The target is a bacterial DUF5678 domain-containing protein.

Target sequence: MKLEEAKKLYPNEWIAFRIDEDGDNPEGEVLLHDKDRREFGKRLAESHIVDVYVFYSGSIPEGYAIMF

Starting nanobody, numbered sequentially along the chain: QVQLQESGGGLVQAGGSLRLSCTTSGRTDGINPVSWFRQAPGEEREFVGAINLVNGYTDYADSVKGRFTISRDNAKNTFYLQMNSLKTEDTAVYYCAALRLISSNSDLYKLYWGQGTQVTVSS

The two are predicted to dock like this:
């Protein structure tokens, strides 16, 4: 699944994504997704997944940082 | 990439204090936040606390609030976890973790983990 496809599939969610290739729209796999930031962070920490990319598929206000 | 190295773990008696360090190296531009986690034997890794490097805001798990403090030494790219009033249930391997912004257009972050440092609190 392409990164941009994952964003459309899970709108307004936190996503953990394994990237299989380089590029602006890399192929990869959704490992976790959740609408709730706190639950997402908990599940991600409990999973012990390494080598993972994290993003929010919706808009984040400027100046805010991702917190687990 | 980013390398994270924890240090400062050891054996301490209950009620005591210990300070852990997390030193960041490599491509450290765009790191935010820096976090601490811990894992006791037979348990899942749990959040301890984090620091937002843009505004300095800190957040802590309820179990450590008022006892643990996260701070930063900007000159050395080092982050500290000050642990006071230690309890036997604080015994765990402590990990630092960091998110690094890879692409601002996609708000894409990569998650990095340190190797961990053992903290043992004896009664």
């Amino acid at each position: 699944m392409k990164l941009e496809e994952a964003k459309k599939l899970y709108p307004n969610e936190w996503i953990a994504f394994r990237i299989d290739e380089d590029g602006d729209n890399p192929e990869g796999e959704v490992l976790l997704h959740d609408k709730d930031r706190r639950e997402f962070g908990k599940r991600l920490a409990e999973s012990h997944i390494v080598d993972v990319y994290v993003f929010y598929s919706g808009s984040i206000p400027e100046g805010y940082a991702i917190m687990f | 990439q980013v390398q994270l190295q924890e240090s400062g773990g050891g054996l301490v008696q209950a009620g005591g204090s210990l300070r852990l360090s997390c030193t960041t190296s490599g491509r450290t531009d765009g790191i935010n936040p820096v976090s601490w986690f811990r894992q006791a034997p037979g348990e899942e890794r749990e959040f301890v606390g984090a620091i937002n490097l843009v505004n300095g805001y800190t957040d802590y798990a309820d179990s450590v609030k008022g006892r643990f403090t996260i701070s930063r030494d900007n000159a050395k790219n080092t982050f500290y976890l000050q642990m006071n009033s230690l309890k036997t249930e604080d015994t765990a391997v402590y990990y630092c973790a960091a998110l690094r912004l890879i692409s601002s257009n996609s708000d894409l972050y990569k998650l990095y983990w340190g190797q961990g440092t053992q903290v043992t609190v004896s009664s």

All structures and binding outcomes described here were computed, and none was measured.

## Variant 1: D107Y

D107Y, in the binder's CDR3, left the predicted stability of the complex essentially unchanged. Asp107 had only grazed target Val54 and Phe55, whereas the tyrosine rested against target Ile60. The new hydrophobic contact brought no evident benefit, and the starting design remained the baseline.

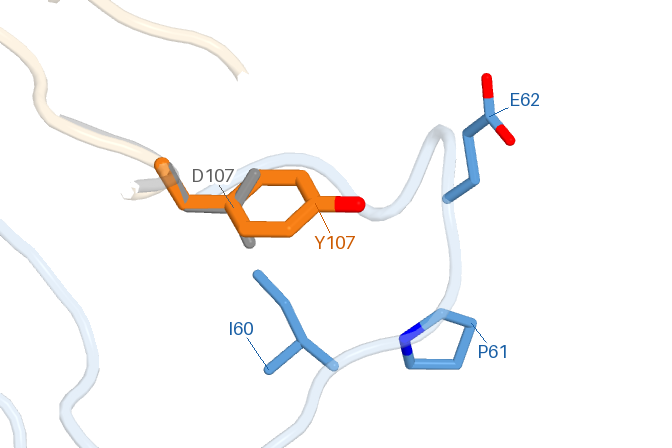
D107Y near target Ile60, Pro61 and Glu62, with the old side chain in gray, the new one in orange and target residues in blue. The close-ups each come from a single predicted structure, whose polar contacts are dashed; the discussion ignores those that don't recur across predictions.

## Variant 2: L111V

The CDR3 edit L111V was predicted to neither stabilize nor destabilize the complex appreciably. Valine traded leucine's contact with target Leu44 for one with target Val54, while keeping the packing and backbone hydrogen bond with target Val52. A smaller aliphatic side chain thus seemed tolerable, but the edit was not kept.

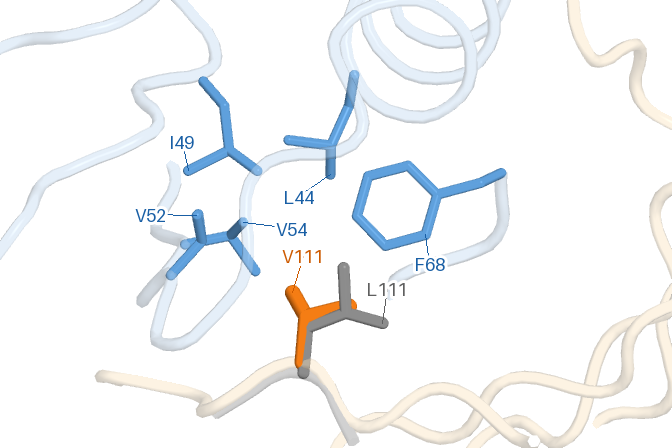
L111V among target Leu44, Val52, Val54 and Phe68.

## Variant 3: P33S

P33S, in CDR1, was predicted to stabilize the complex greatly. Proline had lain against target Ile66 and Met67; serine kept the Met67 contact and hydrogen-bonded to the Ile66 backbone. Elsewhere, binder Asn32 met target Ala65, binder Asn52 bonded to that alanine's backbone, and binder Phe37 reached target Gly41.

Proline restricts the backbone and cannot donate a hydrogen bond, so a small polar residue probably suited this exposed stretch of target backbone better. The variant became the baseline.

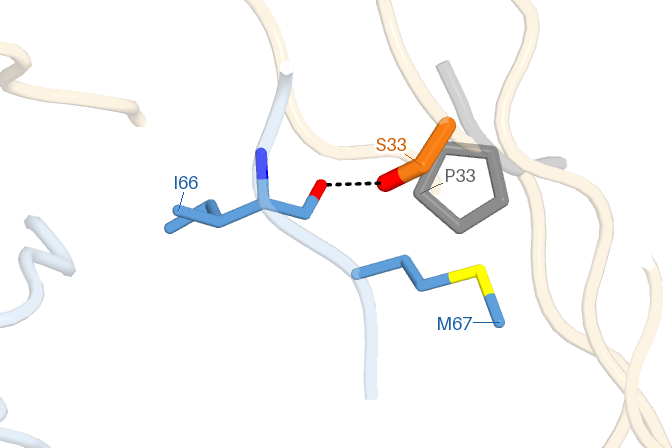
P33S beside target Ile66 and Met67.

## Variant 4: N32L/N105M

Together, N32L/N105M were predicted to destabilize the complex severely. In CDR1, Asn32 had touched target Ala65, and in CDR3, Asn105 had hydrogen-bonded to target Asp24. Neither hydrophobic replacement found a lasting partner, and binder Ser106 lost its bond to the Asp24 backbone. Either edit could have been responsible, and both were dropped.

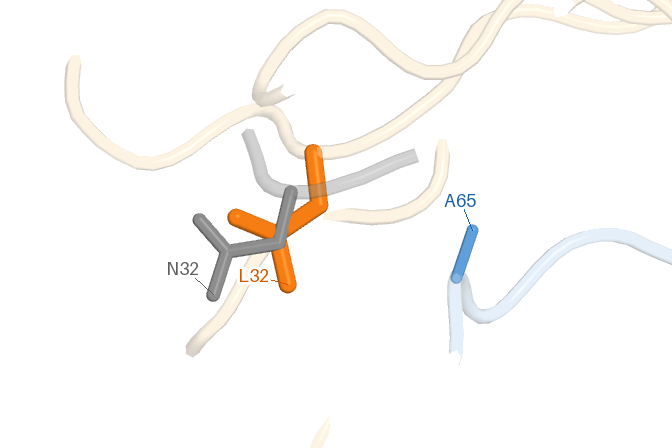
N32L next to target Ala65.

## Variant 5: Y109W

With Y109W in CDR3, the prediction was a destabilized complex. Tryptophan preserved the backbone hydrogen bond with target Val54 and the contact with target Ile66, and also reached target Ile60. These contacts did not explain the setback. The baseline kept Tyr109.

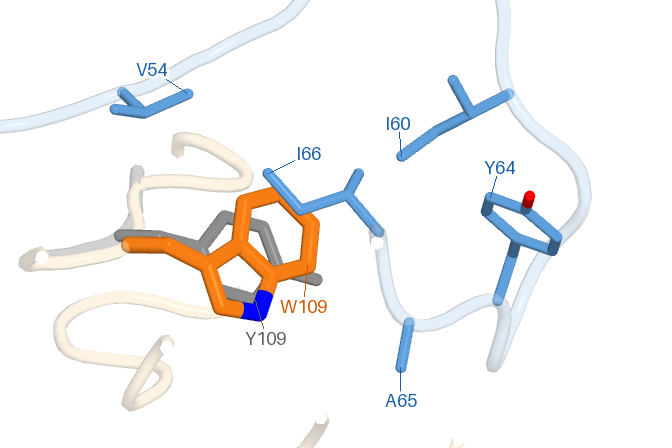
Y109W among target Val54, Ile60, Tyr64 and Ile66.

## Variant 6: S35G/L99F

S35G/L99F, pairing a CDR1 edit with one in CDR3, was predicted to destabilize the complex. Glycine, like serine, only brushed target Phe68, and phenylalanine met the same target residues as leucine: Val54, Ile66 and Phe68. Binder Ala50 and Ala97 gained contact with Phe68, but binder Ser33, Phe37 and Ser106 lost their respective contacts with target Met67, Gly41 and Asp24. The bulkier ring or the more flexible glycine may have shifted the fit, and neither was retained.

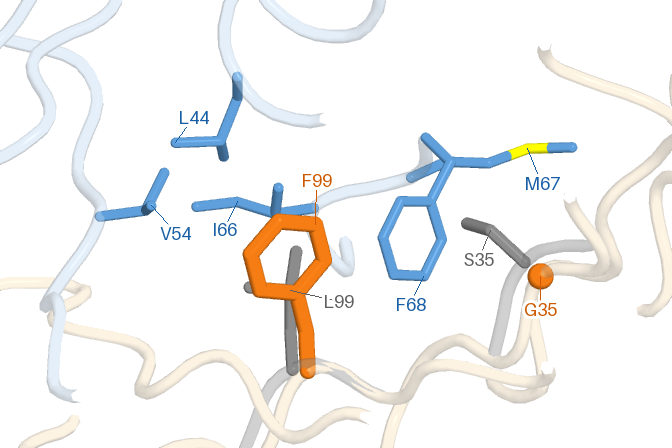
S35G and L99F near target Val54, Ile66, Met67 and Phe68.

## Variant 7: I102V/S106I

Two CDR3 edits, I102V/S106I, were predicted to stabilize the complex. Position 102 stayed against target Tyr53. Position 106 gave up hydrogen bonds to target Lys7 and the Asp24 backbone, and instead leaned on target Pro26. Covering a nonpolar proline ring may have been worth more than polar bonds that compete with water, although neither edit was tested alone. Both entered the baseline.

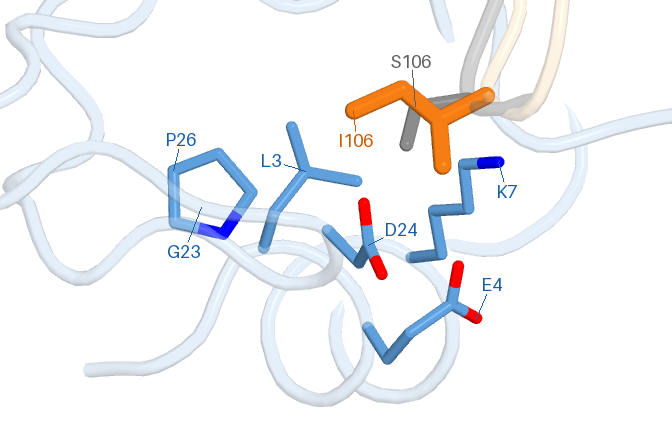
S106I near target Lys7, Asp24 and Pro26.

## Variant 8: S33P/I106T

For S33P/I106T, the predicted destabilization was large. Proline again touched target Ile66 and Met67 without serine's hydrogen bond, and Thr106 lost hold of target Pro26. The binder's CDR2 also loosened: its Asn52 and Val54 parted from target Ala65, and its Tyr57 from target Met67. This agreed with the benefit of Ser33 in variant 3, though threonine may have contributed. The baseline stood.

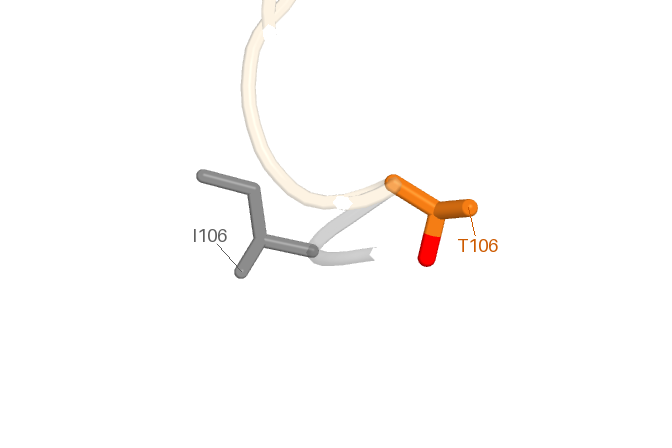
I106T, with the old binder laid onto the new pose and no target residue close enough to draw.

## Variant 9: N105D/Y109W

The CDR3 pair N105D/Y109W was predicted to stabilize the complex and became the baseline. Position 105 had no persistent target contact before or after. Trp109 kept the backbone bond with target Val54 and, where tyrosine had packed only against Ile66, spread across target Val54, Phe55, Ile60, Tyr64 and Ile66. Binder Asn32 gained packing against Ile66 and a hydrogen bond to its backbone. Losses included a salt bridge between binder Asp59 and target Arg37.

A broad indole ring plausibly suited this hydrophobic patch, yet Y109W alone had been unfavorable in variant 5. The difference could have come from Asp105 or from the intervening edits at 102 and 106, so tryptophan could not take sole credit.

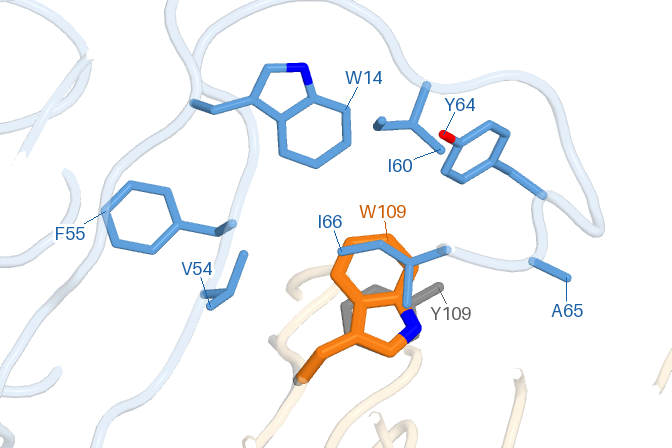
Y109W among target Val54, Phe55, Ile60, Tyr64 and Ile66.

## Variant 10: S33M

S33M was predicted to destabilize the complex sharply and was discarded. Methionine touched target Ile66, Met67 and Phe68, but serine's hydrogen bond disappeared, as did binder Asn32's contacts with target Ala65 and Ile66. Extra hydrophobic contact apparently could not replace the close polar fit of CDR1.

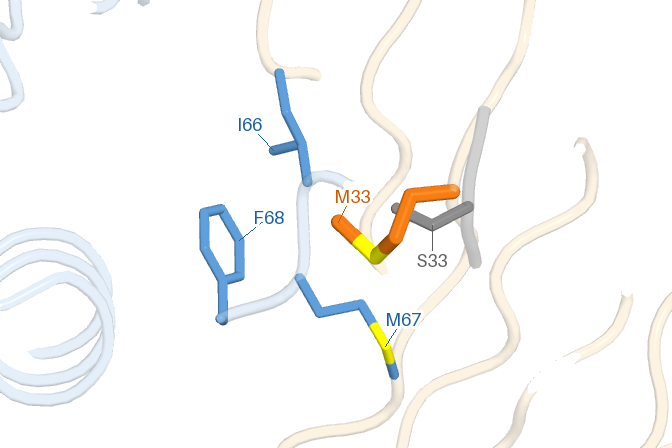
S33M beside target Ile66, Met67 and Phe68.

## Variant 11: I106Y/K110F

Placing two aromatics in CDR3 with I106Y/K110F strongly destabilized the modelled complex. Tyr106 met target Asp24 instead of Pro26. Phe110 lay against target Asp51, Val52 and Tyr53 but could not form lysine's salt bridge to Asp51, and binder Asn32 came away from target Ile66. Both rings sat beside acidic residues, probably a poor match, though their effects could not be separated. Neither was kept.

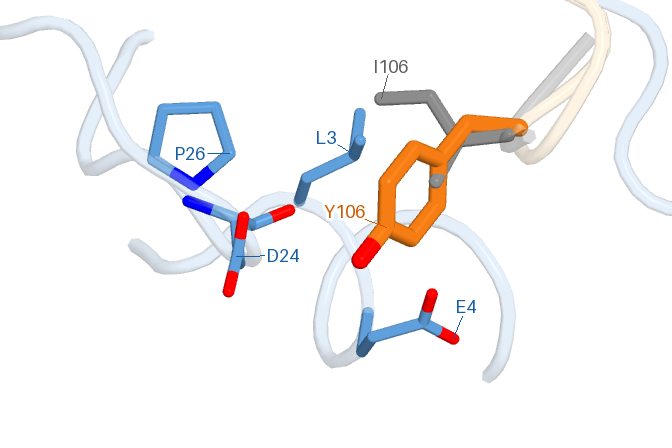
I106Y near target Leu3, Glu4, Asp24 and Pro26.

## Variant 12: S33L

S33L brought a large predicted destabilization. Leucine contacted target Met67 and Phe68 but lacked the bond to the Ile66 backbone, and binder Asn32 again lost target Ala65 and Ile66. The resemblance to methionine suggested that nonpolar bulk here also displaced the neighboring residue. Ser33 stayed.

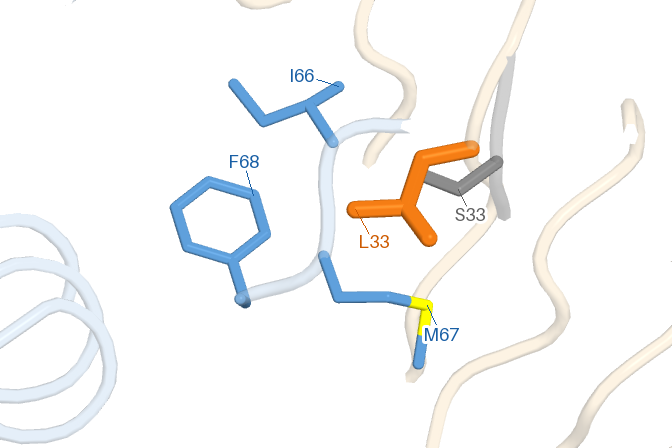
S33L beside target Ile66, Met67 and Phe68.

## Variant 13: I106T/W109Y

I106T/W109Y was predicted to destabilize the complex greatly, leaving the baseline unchanged. Thr106 touched target Leu3 in place of Pro26. Tyr109 kept the backbone bond with target Val54 and added a hydrogen bond to the target's Ile66 backbone, but its packing shrank to Ile66 alone. Binder Asn32 also lost that residue. Reduced hydrophobic coverage at either edited site was a plausible cause.

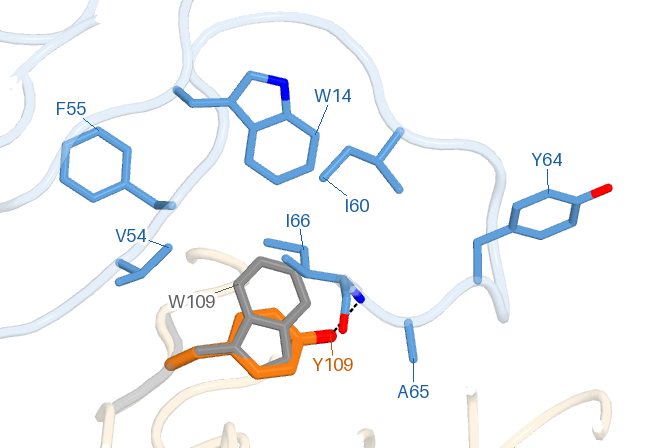
W109Y among target Val54, Phe55, Ile60, Tyr64 and Ile66.

## Variant 14: V102M/L111H

After the CDR3 edits V102M/L111H, the complex was predicted to be heavily destabilized. Methionine still met target Tyr53. Histidine retained target Leu44 and the backbone bond with target Val52, but lost leucine's packing against Val52 and Phe68. Binder Phe37 and Asn32 also lost target Phe68 and Ile66, respectively. A polar ring may have fitted poorly where leucine and valine both served, although methionine could have shared the blame. Both edits were rejected.

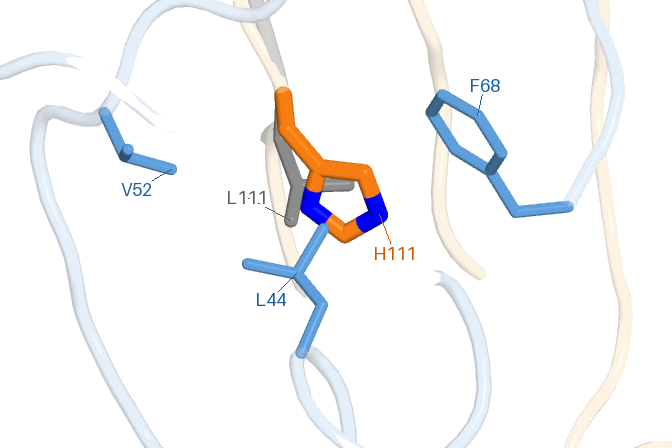
L111H among target Leu44, Val52 and Phe68.

## Variant 15: S35R

The CDR1 edit S35R was predicted to destabilize the complex severely and was not adopted. Serine had just skimmed target Phe68. With arginine, the binder could not be placed reliably, so no new contacts could be read. A long, charged side chain may have lacked room beside that nonpolar ring.

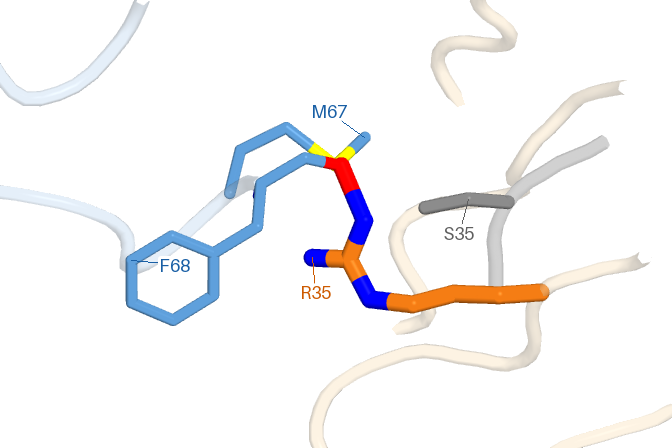
S35R near target Met67 and Phe68.

## Variant 16: S33F

S33F markedly destabilized the predicted complex, falling far below the baseline. Phenylalanine touched target Ile66 but lost the hydrogen bond and the Met67 contact, while binder Asn32 separated from target Ala65 and Ile66. As with methionine and leucine, bulk seemed no substitute for serine's bond, and the edit was dropped.

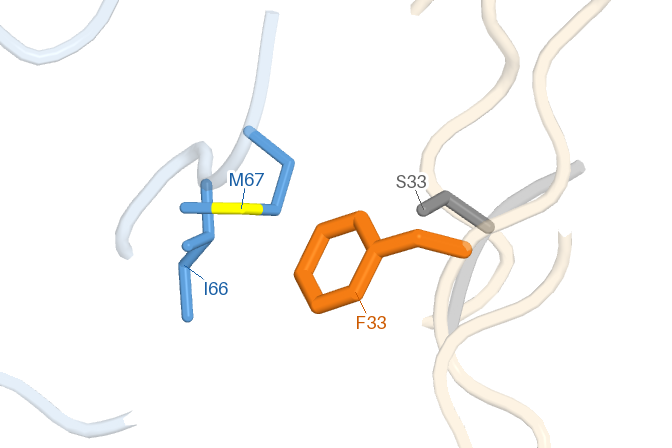
S33F beside target Ile66 and Met67.

## The best design and what the target favored

Variant 9 was the best overall. It carried P33S/I102V/N105D/S106I/Y109W and was predicted to form a far more stable complex than the starting design, with a confidently modelled interface.

Final sequence: QVQLQESGGGLVQAGGSLRLSCTTSGRTDGINSVSWFRQAPGEEREFVGAINLVNGYTDYADSVKGRFTISRDNAKNTFYLQMNSLKTEDTAVYYCAALRLVSSDIDLWKLYWGQGTQVTVSS

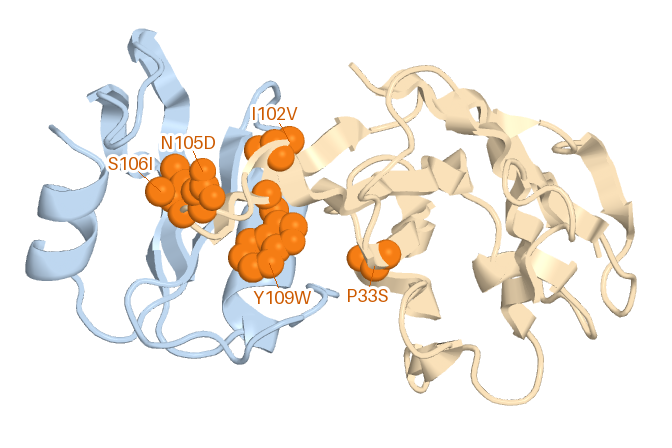
The whole final complex, with the target in pale blue, the binder in pale orange and side chains that differ from the start as orange spheres.

The predictions most clearly favored a small hydrogen-bonding residue at binder position 33. Serine there, with Asn32 and Asn52, engaged the target backbone at Ala65 and Ile66. Proline, methionine, leucine and phenylalanine all fared far worse.

In CDR3, the favored design paired the backbones of residues 109 and 111 with target Val54 and Val52 and surrounded them with hydrophobic packing. Position 111 accepted aliphatic leucine or valine, while Trp109 was favored only alongside the other CDR3 edits. Binder Leu99 covered target Ile66 and Phe68, binder Val102 and Leu108 covered target Tyr53, and binder Ile106 covered target Pro26. Salt bridges joined binder Lys110 to target Asp51 and binder Asp59 to target Arg38.

The predictions argued against arginine at binder position 35. Less certainly, because these edits came in pairs, they also disfavored hydrophobic residues at 32 and 105, Gly35 with Phe99, threonine or tyrosine at 106, phenylalanine at 110, and Met102 with His111. A larger side chain with more contacts was not, by itself, enough to improve predicted binding.